# Reading a nanobody interface, variant by variant

The target is a YCII-related domain-containing protein from Negativicutes.

Target sequence: MFIINQTLKAEKIPAGKGEELFKQHVAWFTKHFEAGNFILVGPYTDKEMAGIMISPAESKEAVEKILQEDVYYADGLADYEVRSFTAGKVAANFAEFAGR

Starting nanobody, numbered sequentially along the chain: EVQLLESGGGEVQPGGSLRLSCAASGFDIVWYTMSWYRQAPGKQREWVSTISITGRTKYAESVKGRFTISRDNAKNTLYLQMSSLRAEDTAVYYCAKGKPFETSLGESEEDYDYWGQGTLVTVKP

The two are predicted to dock like this:
């Protein structure tokens, strides 16, 4: 499995484009969540303009193709830290914590 | 389509309590700063309280200690718990959705891009 830590470079966002780009970004991660390419998406509460995605993708190359579709990727407007991990334990009630 | 629907308003005696709700649709509130505003008859709309994406809260001085803003991201709903209500709290209460990237506890109306229709709170004299 993969964890993706994304941090937006707010200072690089073109003036007047922030709302348009954010809408495209939200559409991108929503599409992949609905497709099962992301199984968790959320903002960090202790780091501004940063968020987390968890992906069950089979390879880092598959994750990279997904990230390349994000509007922030091509122009280097965000940093993406990708870590591979094994889901060693998963709580049966994990879905109860949605929105927490 | 972004929609905000306030409810929970009504008539209450001085010193009473009400809980306002703002049900959001067309977006997930977890990604946005959210606020309550109010407008008394014949007055300008005024800021009441803001909750940021990171869960920080801020209150207008006139409501501090009496009102509590909260959010339930799973229900996609913003709340305002009002207690120790006074006649001067009589107003139409509006919830507002922050613009993208608004992470501050913004008090200016231009920090918000969508507004609900309002719910009336009347505190009896």
């Amino acid at each position: 499995m993969f964890i993706i830590n994304q941090t937006l470079k707010a200072e690089k966002i073109p003036a007047g484009k922030g709302e348009e780009l954010f809408k495209q970004h939200v559409a991108w991660f929503t599409k992949h969540f609905e497709a099962g390419n992301f199984i968790l998406v959320g903002p960090y509460t202790d780091k501004e303009m940063a968020g987390i995605m968890i992906s069950p993708a089979e390879s880092k190359e598959a994750v990279e193709k997904i990230l390349q579709e994000d509007v922030y990727y091509a122009d280097g407007l965000a940093d993406y830290e990708v870590r591979s991990f094994t889901a060693g334990k998963v709580a049966a009630n994990f879905a109860e914590f949605a929105g927490r | 389509e972004v929609q905000l629907l306030e409810s929970g308003g009504g008539e209450v005696q001085p010193g009473g309590s009400l809980r306002l709700s703002c049900a959001a649709s067309g977006f997930d509130i977890v990604w946005y700063t959210m606020s309550w505003y109010r407008q008394a008859p014949g007055k300008q709309r005024e800021w009441v309280s803001t909750i940021s994406i990171t869960g920080r809260t801020k209150y207008a001085e006139s409501v501090k200690g009496r009102f509590t803003i909260s959010r339930d991201n799973a229900k996609n709903t913003l709340y305002l718990q009002m207690s120790s209500l006074r006649a001067e709290d009589t107003a139409v209460y509006y919830c507002a959705k922050g613009k993208p990237f608004e992470t501050s506890l913004g008090e200016s109306e231009e920090d918000y891009d969508y507004w609900g229709q309002g719910t009336l709170v009347t505190v009896k004299p």

Every structure and outcome here is computed rather than measured, with each effect coming from a comparison of predicted interfaces.

## 1. V30Y and F101Y

Is this variant a gain or a loss for binding? A large predicted loss. In the starting binder, V30 in the CDR1 loop rests on target P43, while F101 in CDR3 nestles among target L8, G18, F22, M49 and Y72. The variant cannot be placed reliably on the target, so its contacts cannot tell us which substitution is responsible.

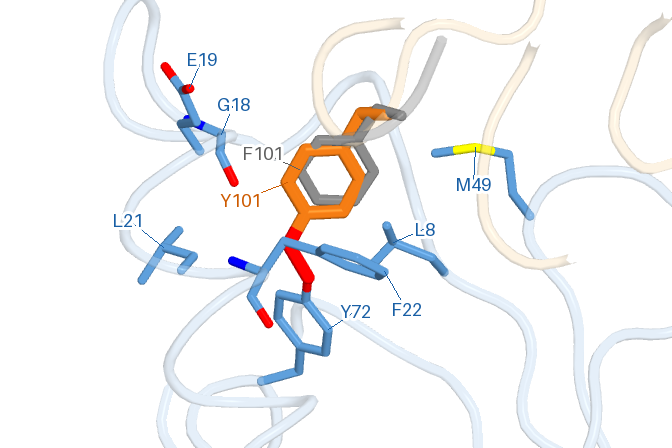
F101Y, with the old side chain gray, the new one orange, and target residues including L8, F22 and M49 blue. Throughout, dashed lines are the polar contacts of just the one model drawn; some don't hold up in repeat predictions, and the text doesn't count them.

## 2. T54Q and F101Y

What happens when F101Y comes with T54Q instead? Predicted binding increases, making this the best design so far. In CDR2, the longer Q54 keeps threonine's contact with target T45. Binder Y101 occupies the same largely hydrophobic patch as phenylalanine, trading target Y72 for I13. Neither substitution can take sole credit, but the added hydroxyl seems tolerable, which casts suspicion on V30Y in the previous variant.

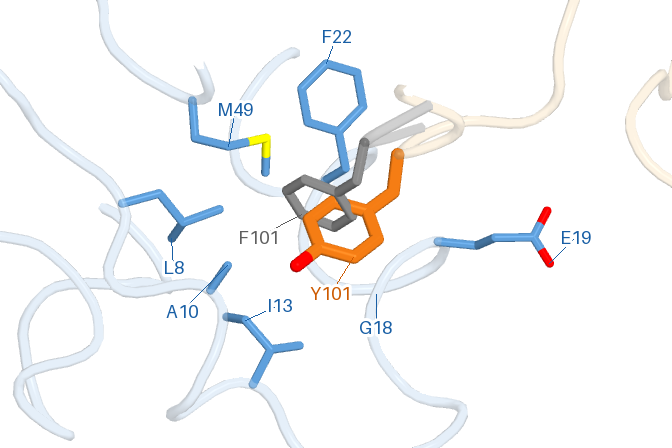
F101Y among target L8, I13, G18, F22 and M49.

## 3. P100Y and E102Y

Would you expect these CDR3 substitutions to destabilise the complex? No, it is predicted to be more stable, and both are carried forward. Binder Y100 keeps proline's contacts with target E19 and F22, exchanging K23 for G18. Binder E102 has no steady partner, whereas Y102 reaches target M49, which binder T103 lets go. An aromatic ring plausibly suits methionine better than a carboxylate does, though either substitution could drive the gain.

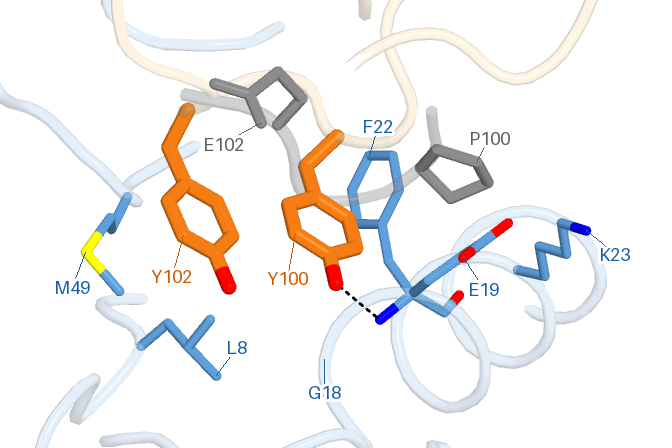
P100Y and E102Y beside target G18, E19, F22, K23 and M49.

## 4. Y100L and Y101L

Do two leucines compromise binding relative to the best design so far? Yes, severely, according to the prediction. Binder L100 holds target E19 and F22 but loses G18. Binder Y101 sits against target F22 and M49, while L101 only grazes M49. Elsewhere, binder W31 gains target F22, and binder I53 loses target P43. Leucine is hydrophobic too, but may lack the reach and flat face this surface favors.

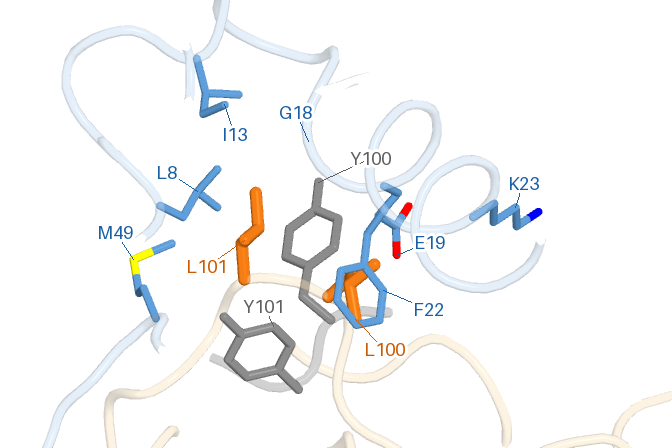
Y100L and Y101L near target G18, E19, F22 and M49.

## 5. Y32D and K99Y

Suppose Y32D and K99Y are introduced: is binding predicted to drop? Yes, sharply. In CDR1, D32 gives up tyrosine's contact with target F22. In CDR3, Y99 touches target G18 as well as E19, but removes a positive charge beside that glutamate. Neighbouring contacts shuffle, with binder Y100 leaving target G18 and E19 for M49. Lost ring packing and a poorer charge match could both contribute.

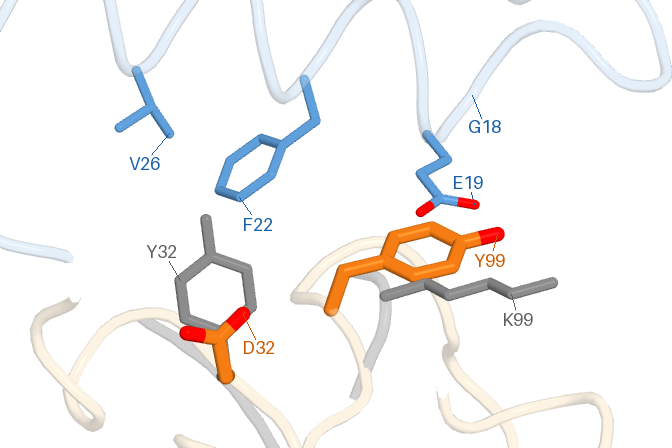
K99Y and Y32D with target G18, E19, F22 and V26.

## 6. I53F and R56K

Is this CDR2 pair a gain or a loss? A loss, the prediction says. Binder F53 still rests on target P43, and binder K56 preserves arginine's salt bridge to target E48. With the partners unchanged, the contacts do not explain the decline.

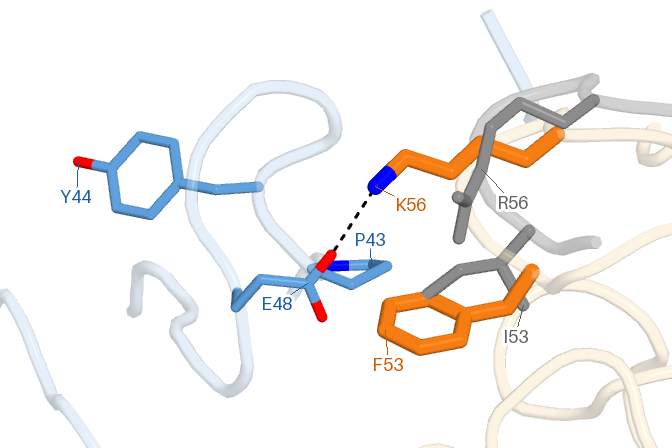
I53F and R56K beside target P43, Y44 and E48.

## 7. Y101R and Y102V

What happens to binding with Y101R and Y102V? It is predicted to decrease greatly. Binder R101 abandons target F22 and M49 and merely brushes A10, while binder V102 loses target M49. The salt bridge from binder R56 to target E48 also disappears. A charged chain and a short branched one seem poor replacements for two rings on a greasy surface.

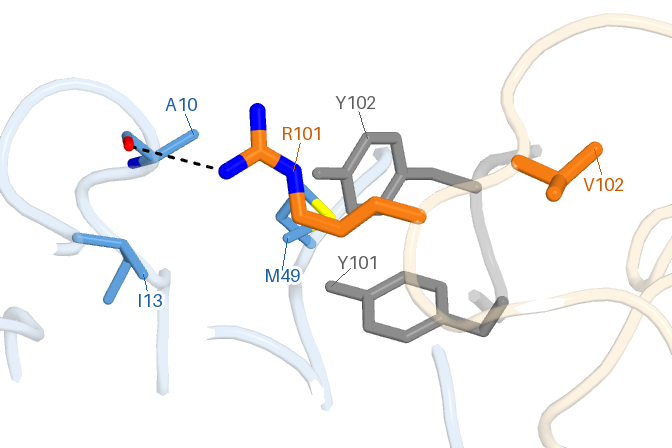
Y101R and Y102V near target A10, I13 and M49, with the old binder laid onto the new pose.

## 8. Q54G and Y100P

Would Q54G and Y100P destabilise the complex? Yes, the modelled complex is far less stable. Without a side chain, binder G54 hardly reaches target T45. Binder P100 keeps tyrosine's partners, but the pose shifts: binder R56, K99 and Y102 lose target E48, E19 and M49, respectively. A new hydrogen bond from binder T103 to target E48 apparently cannot compensate. Glycine and proline both alter backbone flexibility, so either might cause the shift.

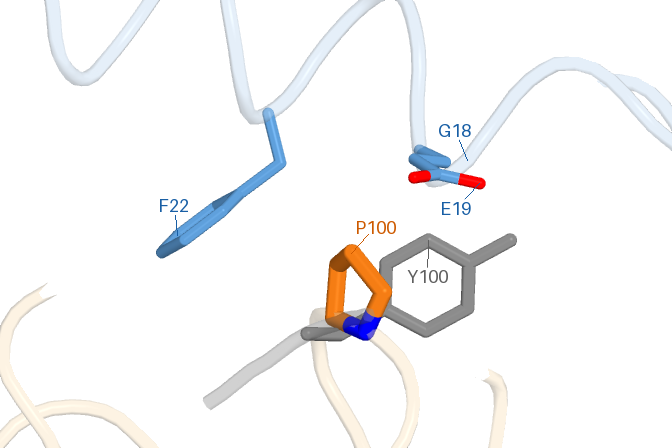
Y100P against target G18, E19 and F22.

## 9. V30G and Y101L

Does this pair compromise binding? Yes, predicted binding is much weaker. It removes the valine that touches target P43 and the ring that meets target F22 and M49. No reliable pose emerges, so lost hydrophobic packing is only a plausible explanation.

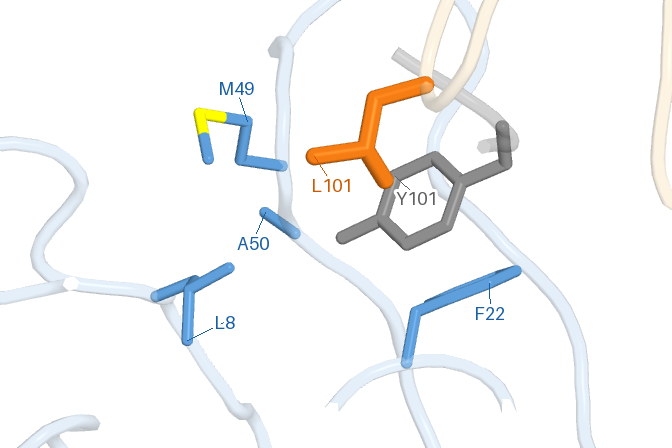
Y101L with target L8, F22, M49 and A50.

## 10. Y101W and Y102R

With Y101W and Y102R in place, is binding predicted to drop? No, it stays about level, and the best design so far is unchanged. Binder W101 keeps target F22 and M49 and adds L8, while binder R102 loses target M49. The larger ring may offset that loss, or both changes may matter little.

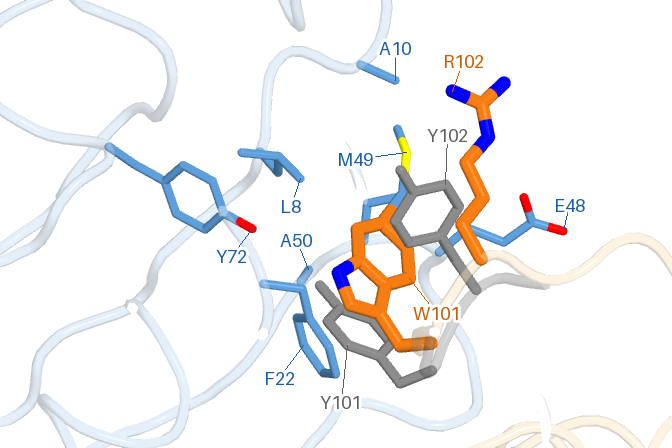
Y101W and Y102R near target L8, F22, E48 and M49.

## 11. Y32Q and K99H

Do Y32Q and K99H amount to a gain or a loss? A heavy predicted loss. Binder Q32 loses target F22, and binder Y101 also leaves that ring, touching target G18 instead. Binder H99 still meets target E19, but histidine is mostly uncharged. As in variant 5, a ring at binder position 32 and a charge at 99 vanish together, so their effects cannot be separated.

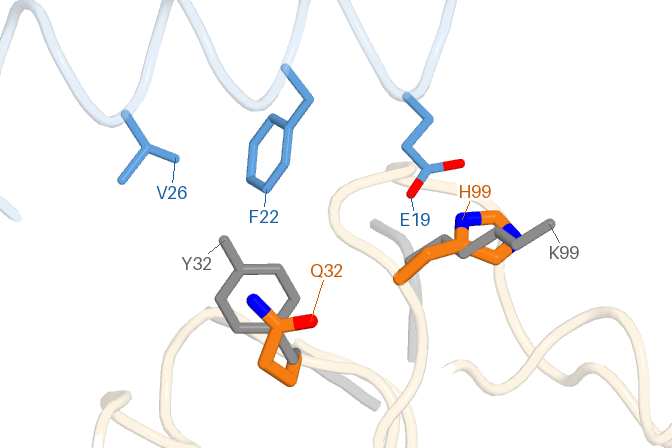
K99H and Y32Q beside target E19, F22 and V26.

## 12. K99H and Y100L

What happens when K99H is paired with Y100L? Computed binding falls steeply. Binder H99 stays against target E19, while binder L100 keeps target G18 and E19 but loses F22, which binder W31 picks up. Weaker attraction to the glutamate, poorer packing by leucine, or both could be responsible.

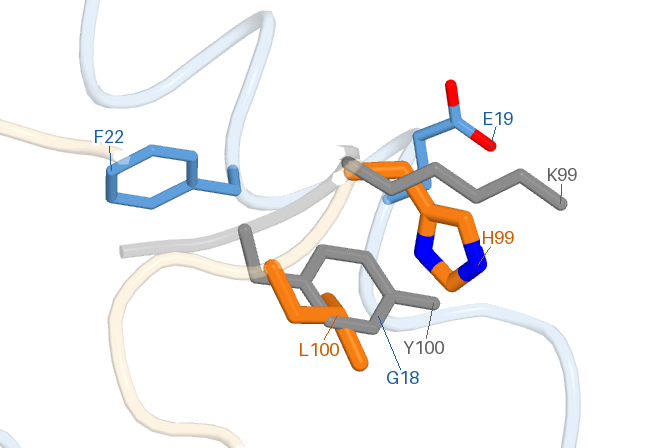
Y100L and K99H with target G18, E19 and F22.

## 13. V30M and Y101F

Would you expect these substitutions to destabilise the complex? Yes, predicted stability drops a long way. Binder M30 still touches target P43, and binder F101 keeps target F22 and M49 while adding L8. However, binder I53 loses target P43. Since phenylalanine packs well here, the longer methionine may be disturbing the fit around that proline, although no variant isolates it.

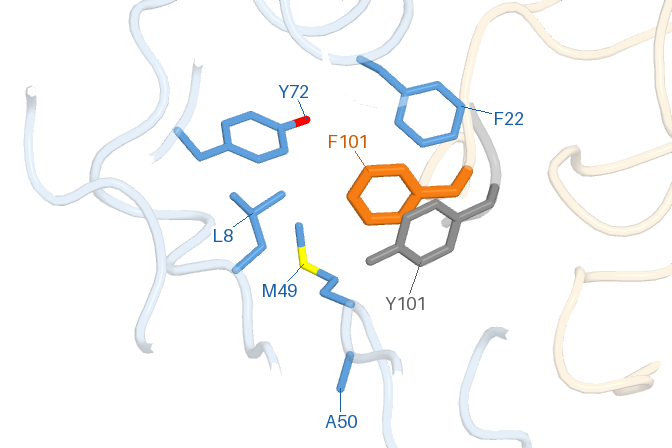
Y101F among target L8, F22, M49 and Y72.

## 14. Y32E and Y102D

Do two acidic substitutions compromise binding? Yes, by a wide margin in the prediction. Binder Y32 and Y102 lie against target F22 and M49, respectively, and neither replacement finds a steady partner. Carboxylates are costly to bury against hydrophobic groups, and extra negative charge may be unwelcome at a site bearing target E19 and E48.

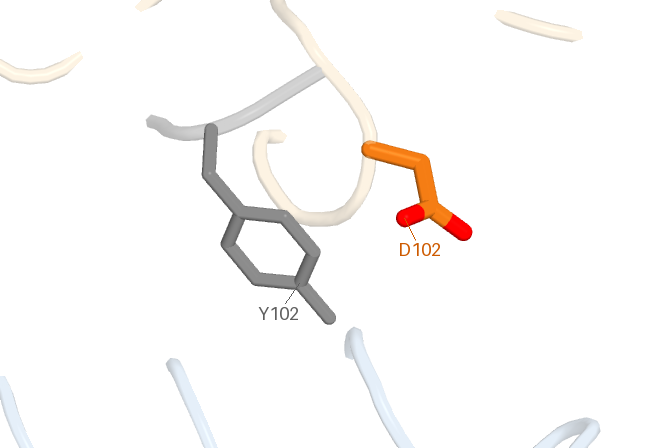
Y102D, with the old binder laid onto the new pose and no target residue close enough to draw.

## 15. Y101K and Y102H

Assume Y101K and Y102H are introduced: is binding predicted to drop? Yes, substantially. Binder K101 retains target M49 but loses F22, and binder H102 no longer holds target M49. Lysine's slender, charged chain probably cannot cover this patch as a ring does.

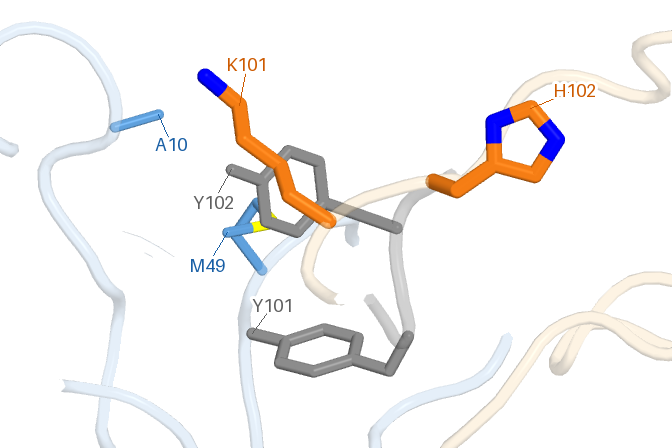
Y101K and Y102H near target A10 and M49, with the old binder laid onto the new pose.

## 16. Q54G and Y102S

Are these smaller residues a gain or a loss? A predicted loss. Binder G54 only skims target T45, binder S102 loses target M49, and binder Y101 slips off target F22. Thinner packing is a likely cause. The decline is milder than in variant 8, which shares Q54G.

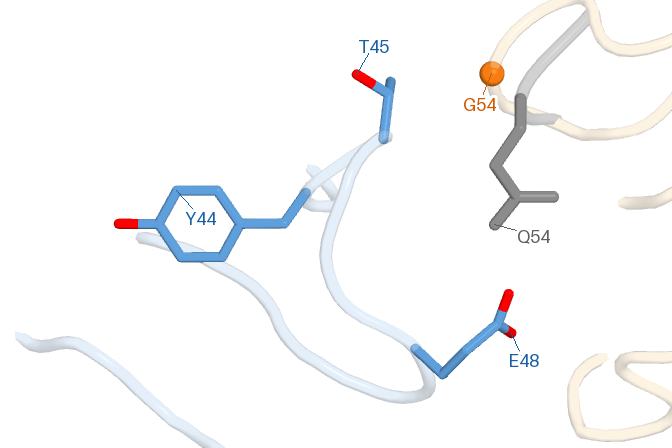
Q54G beside target Y44, T45 and E48.

## 17. K99R and Y100P

What happens to binding with K99R and Y100P? It is predicted to increase, and both substitutions are kept. Where lysine simply touches target E19, binder R99 also forms a salt bridge. Binder P100 holds target E19 and F22, trading G18 for K23. Binder Y101 gains target I13 and G18, while binder Y102 releases target M49. The salt bridge is an appealing explanation, but it is not isolated. Y100P also appears in the much poorer variant 8, so its accompanying substitution seems to matter.

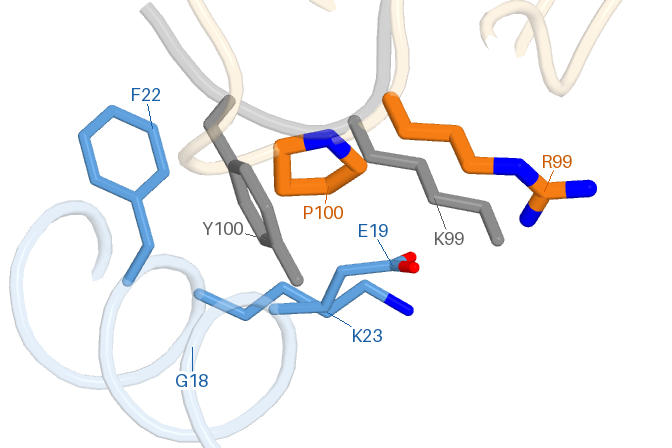
Y100P and K99R against target G18, E19, F22 and K23.

## What this target wants from a binder

The best design overall is variant 17, which carries T54Q, K99R, F101Y and E102Y and is predicted to bind far better than the start.

Final sequence: EVQLLESGGGEVQPGGSLRLSCAASGFDIVWYTMSWYRQAPGKQREWVSTISIQGRTKYAESVKGRFTISRDNAKNTLYLQMSSLRAEDTAVYYCAKGRPYYTSLGESEEDYDYWGQGTLVTVKP

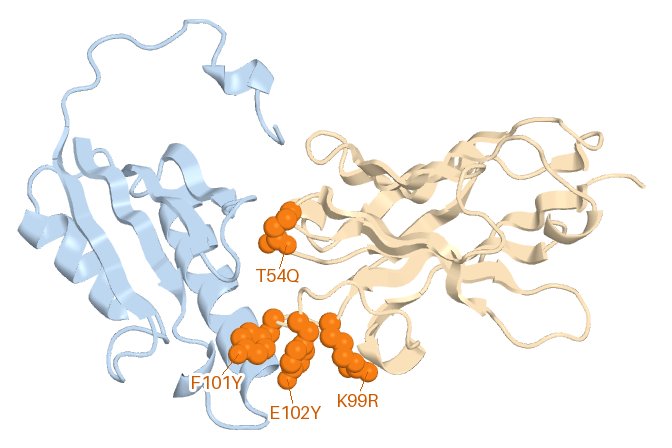
The final complex, with the target pale blue, the binder pale orange and side chains that differ from the start as orange spheres.

The predictions favor aromatic rings around target F22 and M49. Binder position 101 suits tyrosine, with tryptophan a plausible alternative, while every variant with leucine, lysine or arginine there fares far worse. So does every variant replacing binder Y32. Binder position 100 can take proline or tyrosine depending on context, but both leucine variants do poorly. Binder Y102 looks less essential, as it ends without a steady contact.

Around target P43, the favored binder residues are the compact hydrophobic V30 and I53, alongside W31, which also touches target F29, V41 and G42. Binder Q54 reaches target T45, and framework N73 hydrogen bonds to the backbone of target G99. Binder W31 and N73 are never varied, so their importance is untested.

Finally, the predictions favor arginines at binder positions 56 and 99, facing target E48 and E19. Substitutions always come in pairs here, so individual blame is uncertain, but the pattern argues against resizing binder V30, putting glycine at 54, removing the positive charge at 99, or replacing interface rings with acids.